# Side chains at the interface: a minibinder for an OmpR/PhoB-type domain

The starting design was a helical, 90-residue minibinder modeled against an OmpR/PhoB-type domain-containing protein from Bacillota.

Target sequence: MKELLARIRAMTRETTAGQDSILRVGNVRLNRATNELSSPDGSFHLTNKEFQMMEYLMSHPKHLISTERFMEKIWGFDSKAEINVVWVYISYLRKKLEALDADVQIKAARNAGYFLEVKA

Starting binder: QSLIEIQTRRANRIIEEAERAGPSNEEIAENAKTLLRILRRIKAEENGEEVEEEDDALAGFSVDDAAWMLKDLRAALAEALAEAAEELSQ

Predicted structure:
């Protein structure tokens, strides 16, 4: 019983932390407790990789994150990078941001990586 | 002709344009090659063919997903070409 209660408290702790569980950039919100990306126009539940990438971008708005840094942080050594999976997931996130009518965009810095910015 | 074939030809053109424009566009060409692998997997699934093990991570993509990814890649190439043209105009 005690171990079960501790697990339940750990599972719910992030929702009780309030505002620290929600990242906000522009009109977009990311709920760290539920993996939901939302705007006034809707929401998506992100997969684990999508969530980790979007969280990384939203935690460092305007800061360039290299393709290699994404690969190391999110995929590690178990990914044999014959496939550019970073770009695949960036494309998915861009598609979802468009569907949300987001006022943020993921920009590429040529030959370097990606960063999140609020559209002009 | 099928939507897969159309997107395949467009992805090959992006590779050619990126490679011709110089080594600074290698990432665009590599992304286009990844898109070609996605299209190959979609076609194999439509035809009921076996899929190569290295392409297992590409399951679940649709033609609409591939079209969106191509749109994203064409925008990246257009931006790269515009930057190159601006540099040459100095």
């Amino acid at each position: 019983m005690k171990e079960l209660l501790a697990r339940i408290r750990a599972m719910t702790r992030e929702t009780t932390a309030g505002q620290d569980s929600i990242l906000r950039v522009g009109n977009v919100r990311l709920n760290r407790a539920t993996n939901e990306l939302s705007s006034p126009d809707g929401s998506f539940h992100l997969t684990n990789k999508e969530f980790q990438m979007m969280e990384y971008l939203m935690s460092h708005p305007k800061h360039l994150i290299s393709t290699e840094r994404f690969m190391e942080k999110i995929w590690g050594f178990d990914s044999k990078a014959e496939i550019n999976v970073v770009w695949v997931y960036i494309s998915y996130l861009r598609k979802k941001l468009e569907a949300l009518d987001a006022d943020v965009q993921i920009k590429a810095a040529r030959n370097a990586g990606y960063f999140l910015e609020v559209k002009a | 002709q099928s939507l897969i074939e159309i997107q395949t030809r467009r992805a090959n053109r992006i590779i050619e344009e990126a490679e011709r424009a110089g080594p600074s566009n290698e990432e665009i060409a590599e992304n286009a090659k990844t898109l070609l692998r996605i299209l190959r997997r979609i076609k194999a699934e439509e035809n009921g063919e076996e899929v190569e093990e290295e392409d297992d991570a590409l399951a679940g993509f649709s033609v609409d997903d591939a079209a969106w990814m191509l749109k994203d890649l064409r925008a990246a190439l257009a931006e790269a070409l515009a930057e190159a043209a601006e540099e040459l105009s100095q």

The binder's third helix supplied most of the interface. Its W68, M69 and L73 lay along the target helix running through W87, V88, S91 and R94, while its D65, D72 and E83 formed salt bridges with target K95, R94 and R110, respectively. From the second helix, binder N31 and L35 also met target W87, and binder F61, in a loop, rested on target V88 and Y92.

All structures and binding effects here were computed, and none was tested experimentally. Each variant was built on the best binder so far, called the working design, and compared with it. Replacements and "positions" always refer to the binder.

## The third helix and its neighbors

The first variant combined A to E at position 76 with A to D at position 84. Neither third-helix alanine had steady target contact. When introduced, the pair greatly improved predicted binding. Binder E76 formed a salt bridge with target R94, and binder D84 with target R110. The acids probably complemented positive charges that alanine could not engage, though their separate contributions were unknown. This became the working design.

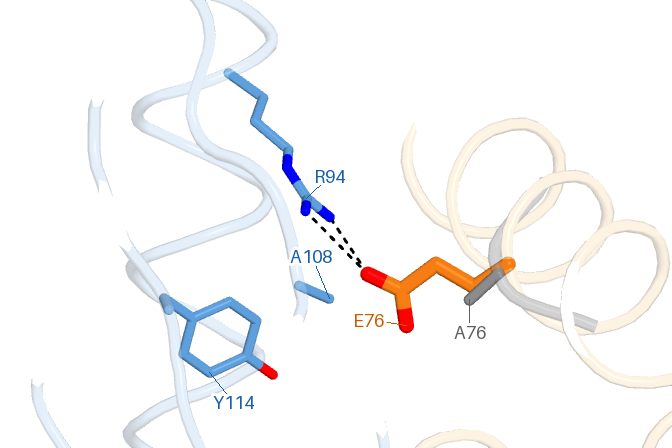
A to E at position 76 near target R94, A108 and Y114, with the old side chain gray, the new one orange and target residues blue. These views use one predicted model apiece and draw its polar contacts as dashes; the description keeps to bonds found in a majority of the models.

Next came I to M at position 38, D to P at position 65 and E to D at position 79. The isoleucine had touched target V88, the aspartate target Y92 and K95, and the glutamate target K107. Together, the replacements were predicted to be highly detrimental. No reliable bound arrangement emerged. Proline may have disturbed the helix as well as removing a charge.

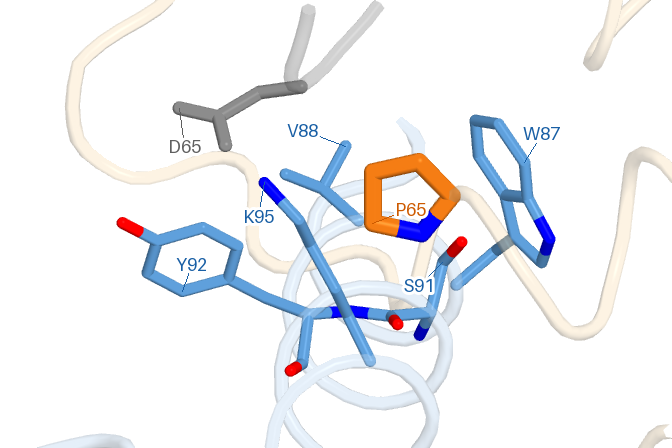
D to P at position 65, overlaid on the earlier pose near target Y92 and K95.

Another variant paired D to F at position 65, beside target Y92 and K95, with A to Q at position 80, which had contacted target R110. In this binder, they sharply reduced predicted binding. The model could not place the binder with confidence, so a lost salt bridge or crowding remained only possible causes.

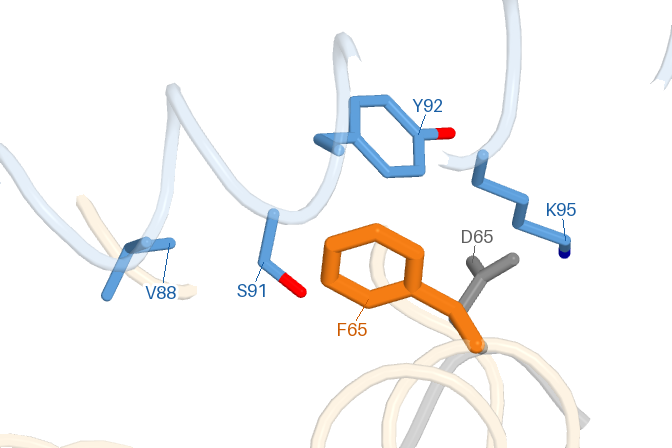
D to F at position 65, overlaid on the earlier pose near target Y92 and K95.

D to V at position 65 and E to M at position 79 replaced the acids paired with target K95 and K107. The model indicated a much weaker interface. Valine still touched target Y92, but both salt bridges disappeared, suggesting that nonpolar side chains were poor substitutes beside these lysines.

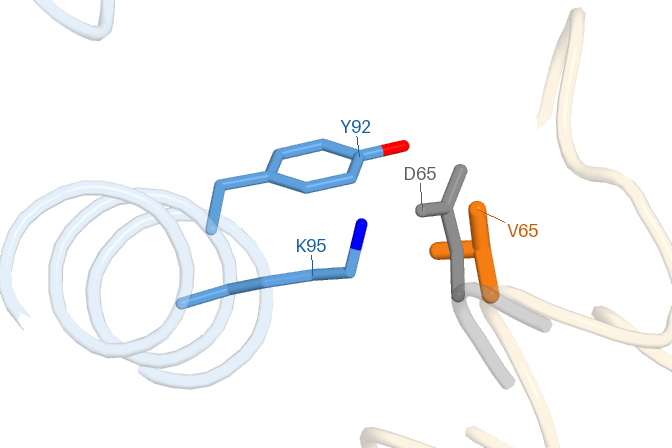
D to V at position 65, with target Y92 and K95.

M to N at position 69 came with D to P at position 84. The methionine had nestled among target W87, V88, S91 and Y92, and the aspartate had paired with target R110. The predicted advantage went to the working design by a wide margin. The variant's placement was uncertain; a short polar side chain may have suited that largely hydrophobic patch poorly, and proline may have strained the helix.

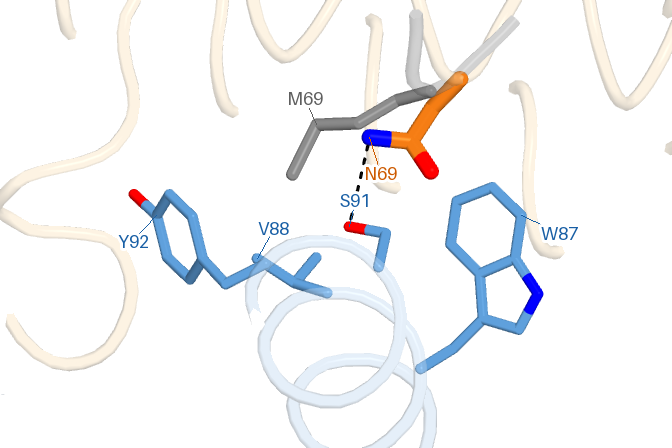
M to N at position 69, with target W87, V88, S91 and Y92.

R to H at position 37 changed a residue that grazed target E82, while D to E at position 65 lengthened the acid beside target Y92 and K95. Checked in silico, the pair looked like a major downgrade. There was no dependable complex to explain why.

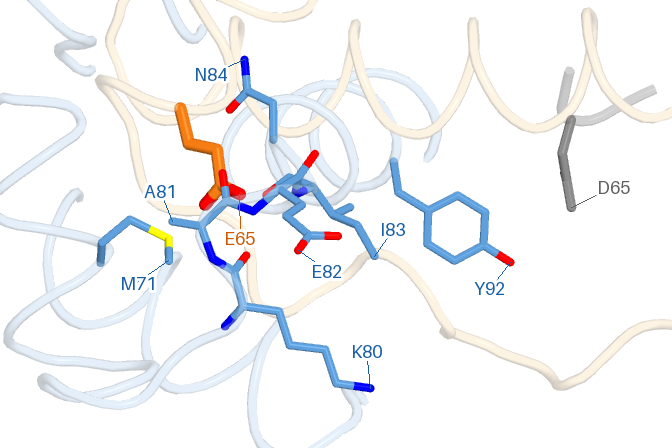
D to E at position 65, overlaid on the earlier pose, with target residues including E82 and Y92.

R to W at position 37, near target E82, was combined with W to I at position 68. The original tryptophan had spanned target S91, R94, K95 and E98, hydrogen-bonding to the last. Introducing both severely impaired predicted binding and left no convincing pose. Isoleucine may have been too small to cover the same surface, although the other replacement could also have mattered.

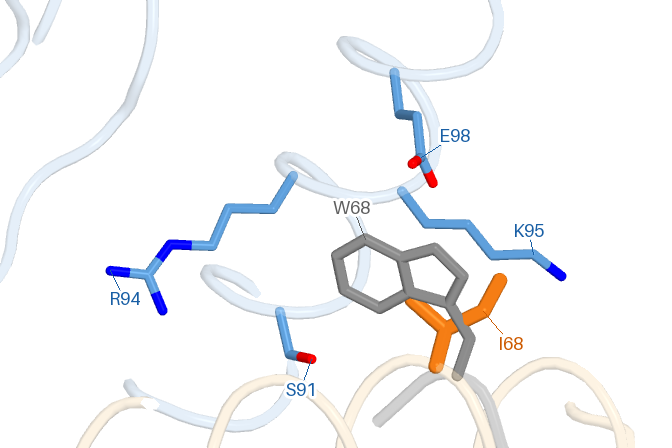
W to I at position 68, overlaid on the earlier pose near target S91, R94, K95 and E98.

L to V at position 58, a loop site brushing target V88, accompanied D to E at position 65, the partner of target Y92 and K95. These were predicted to be strongly detrimental. Valine kept the marginal contact, but glutamate held neither partner, and binder W68 lost contacts with target R94 and E98. Side-chain length, as well as charge, seemed to matter at position 65.

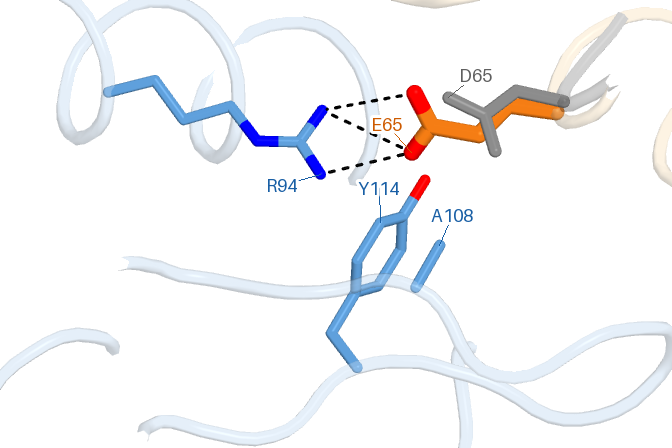
D to E at position 65, with the old binder overlaid on the new pose and target R94, A108 and Y114 drawn.

The next variant made three replacements: E to Y at position 27, F to Y at position 61 and D to P at position 65. The glutamate had hydrogen-bonded to the backbone of target N111, the phenylalanine had touched target V88 and Y92, and the aspartate target Y92 and K95. Predicted binding fell steeply. Proline was again a plausible cause, but no trustworthy pose was available to support that.

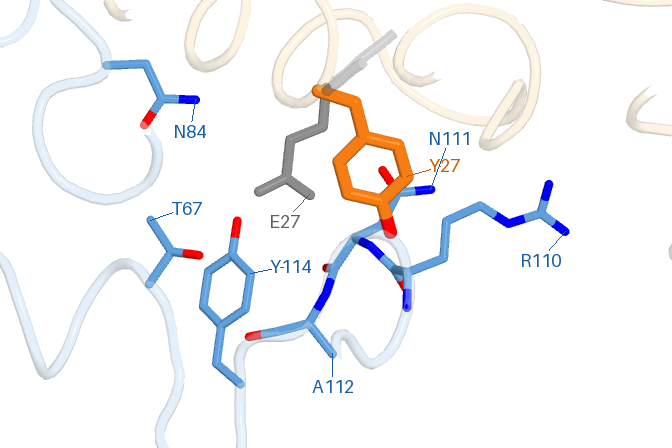
E to Y at position 27, overlaid on the earlier pose near target R110, N111 and A112.

I to A at position 38 shortened the side chain against target V88, and D to Y at position 65 enlarged the one against target Y92 and K95. According to the model, the interface weakened greatly. Alanine lost contact, tyrosine touched both old partners without a salt bridge, and the binder shifted, losing hydrogen bonds from its E27 and W68. An aromatic ring apparently could not make up for these losses.

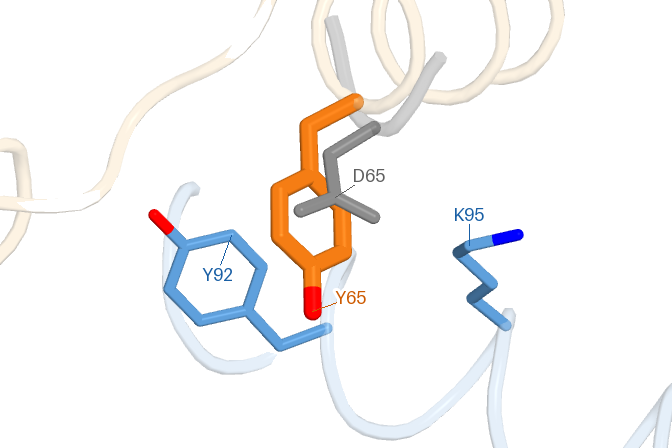
D to Y at position 65, with target Y92 and K95.

## The loops and the interface rim

N to W at position 25, E to Y at position 27 and L to W at position 73 were tried together. The first two sites had hydrogen-bonded to target R110 and N111, and the leucine had rested on target W87. The computed comparison heavily favored the working design. The new rings kept those neighbors, and binder W73 added a hydrogen bond to target S91. However, the original hydrogen bonds vanished, as did one from binder S24 to target N111, perhaps outweighing the added packing.

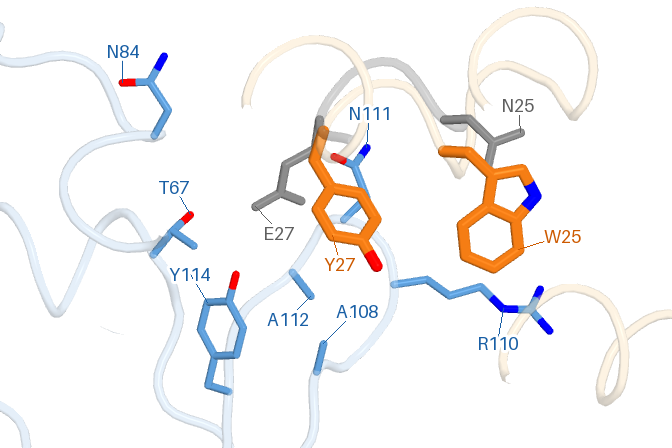
E to Y at position 27 and N to W at position 25, near target R110 and N111.

N to W at position 25, the hydrogen-bond partner of target R110, was then paired with K to Y at position 71, which had only skimmed target E98. In silico, this looked like a downgrade. Tryptophan lay against target R110, but tyrosine found no steady partner. Binder I38 left target V88 and binder W68 lost its hydrogen bond to target E98, which may have contributed.

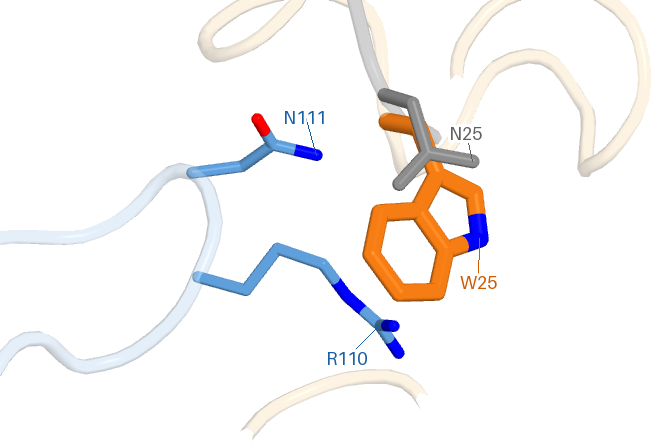
N to W at position 25, with target R110 and N111.

In the loop before the third helix, D to R at position 55 changed a residue without steady contact, and L to E at position 58 changed one lightly touching target V88. Once introduced, they greatly impaired modeled binding. Arginine gained a salt bridge to target E82, but glutamate made no lasting contact, and binder I38, D65 and D72 each lost an interaction. The peripheral gain seemed to come at the center's expense.

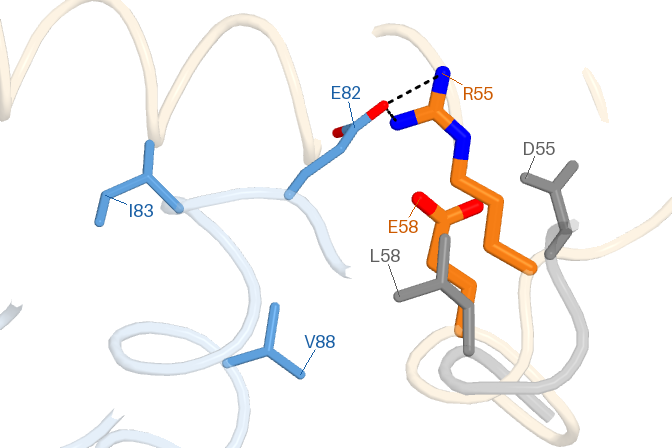
D to R at position 55 and L to E at position 58, with target E82, I83 and V88.

N to F at position 25 came with D to S at position 64 and L to V at position 81. The asparagine had hydrogen-bonded to target R110, the aspartate had grazed target K95, and the leucine had no steady partner. The set was predicted to be roughly neutral and was not kept. Phenylalanine lay against target R110 and new contacts reached target I83, possibly offset by lost packing on target V88 and Y92.

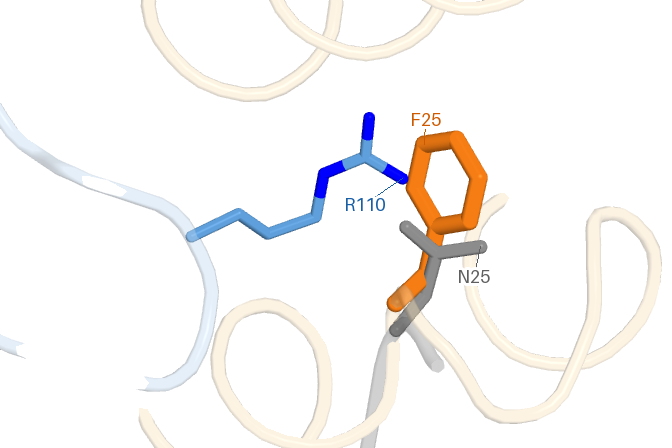
N to F at position 25, with target R110.

N to F at position 25, beside target R110, was also tried with E to G at position 30, a second-helix site without steady contact. In this binder, the pair boosted predicted binding. Phenylalanine again met target R110, whose flat charged group suits an aromatic ring, and glycine just reached target N84. Binder D64 gained a salt bridge to target K95, and binder D72 a hydrogen bond to target W87. Since phenylalanine had also appeared in the neutral variant, the benefit probably depended on the combination. Both replacements entered the working design.

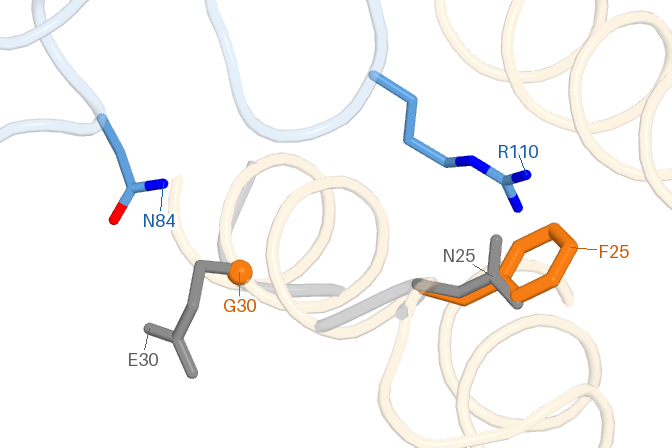
N to F at position 25 and E to G at position 30, with target N84 and R110.

## Along the target's central helix

D to K at position 64 and E to H at position 76 replaced the acids paired with target K95 and R94. The model reported a far weaker interface. Both salt bridges were lost: lysine had no steady contact, and histidine only brushed target A108. This positively charged stretch of the target probably favored acidic partners.

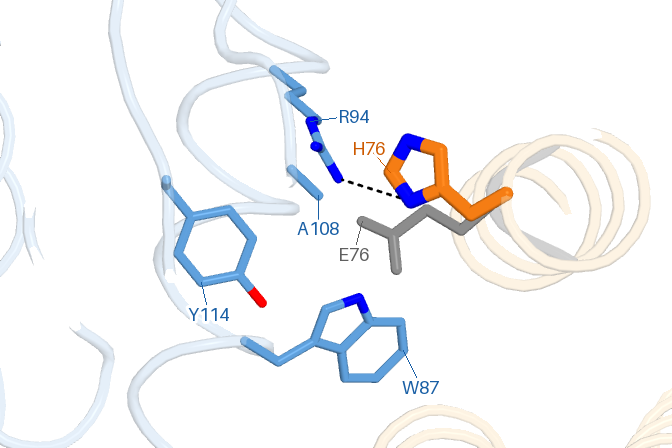
E to H at position 76, with target W87, R94, A108 and Y114.

R to N at position 37 was combined with D to Y at position 72. The arginine by now formed a salt bridge with target E82, while the aspartate paired with target R94 and hydrogen-bonded to target W87 and S91. The working design held a large predicted advantage. Those polar interactions disappeared, tyrosine merely leaned on target R94, and the binder shifted. Lost charge pairing and added bulk were both plausible causes.

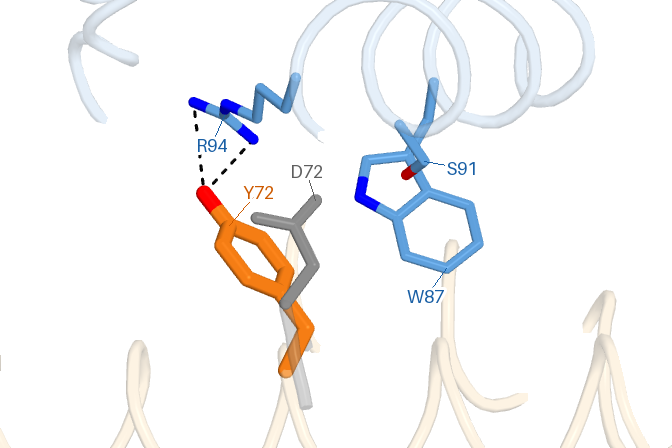
D to Y at position 72, with target W87, S91 and R94.

Another variant carried A to D at position 57, F to Y at position 61 and R to M at position 74. The alanine had scarcely reached target V85 and Y89, the phenylalanine had rested on target V88 and Y92, and the arginine had no steady contact. Checked computationally, this looked like an upgrade. Binder D57 formed a salt bridge with target K49, hydrogen-bonded to target W75 and Y89, and touched target V85. Tyrosine preserved the ring contacts, and methionine remained unengaged. The aspartate's network offered the likeliest explanation, though no variant isolated it. All three were carried forward.

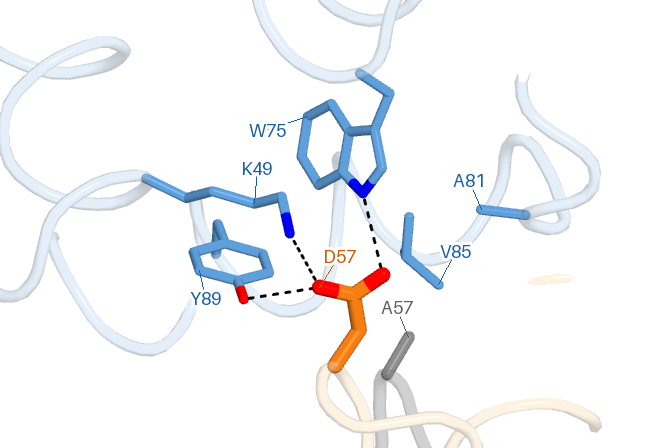
A to D at position 57, with target K49, W75, A81, V85 and Y89.

N to D at position 31 came with L to R at position 73 and E to K at position 79. The asparagine had hydrogen-bonded to target N84 and, like the leucine, touched target W87; the glutamate had paired with target K107. Introducing them severely impaired predicted binding. Aspartate kept the old contacts, but lysine lost the salt bridge. Arginine, while still against target W87, brought positive charge close to target R94, so repulsion probably added to the cost.

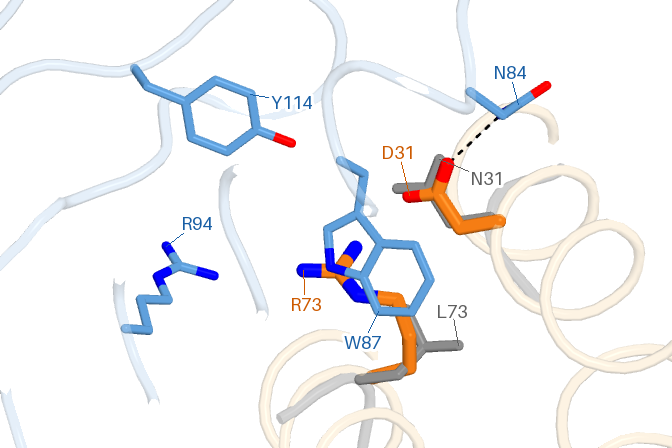
N to D at position 31 and L to R at position 73, with target N84, W87, R94 and Y114.

## The whole interface

The best design overall combined binder F25, G30, D57, Y61, M74, E76 and D84, and was predicted to bind far better than the start.

Final binder: QSLIEIQTRRANRIIEEAERAGPSFEEIAGNAKTLLRILRRIKAEENGEEVEEEDDDLAGYSVDDAAWMLKDLMAELAEALAEDAEELSQ

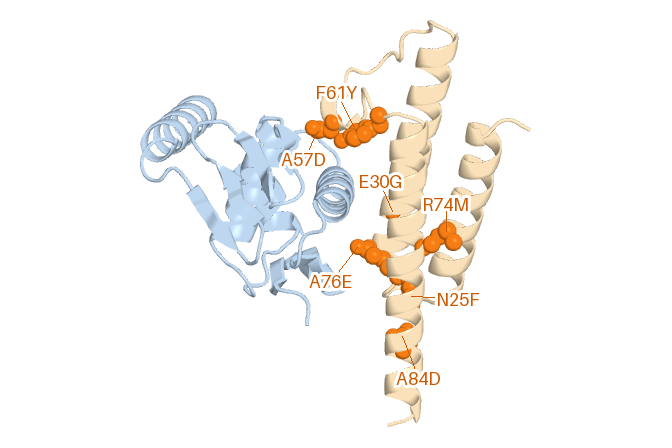
The final complex, with the target pale blue, the binder pale orange and side chains that differ from the start as orange spheres.

The predictions favored a hydrophobic center, with binder L35, I38, M69, L73 and an aromatic ring at position 61 covering target W87, V88 and Y92. Beside it, binder W68 spread across target R94, K95 and E98.

Around that center, they favored acids facing the target's positive charges: position 57 for K49, position 65 for K95, positions 72 and 76 for R94, position 79 for K107, and positions 83 and 84 for R110. At the rim, the best design placed binder F25 against target R110, paired binder R37 with target E82, and kept hydrogen bonds from binder E27 and N31 to target N111 and N84.

The predictions argued against proline in the third helix, positive charge near the target's basic residues, and giving up salt bridges for bulk. Every variant that replaced binder D65 fared far worse, even with glutamate. Because replacements always came in groups, these preferences were inferences, but together they pointed to preserving the nonpolar center and surrounding it with acids of suitable reach.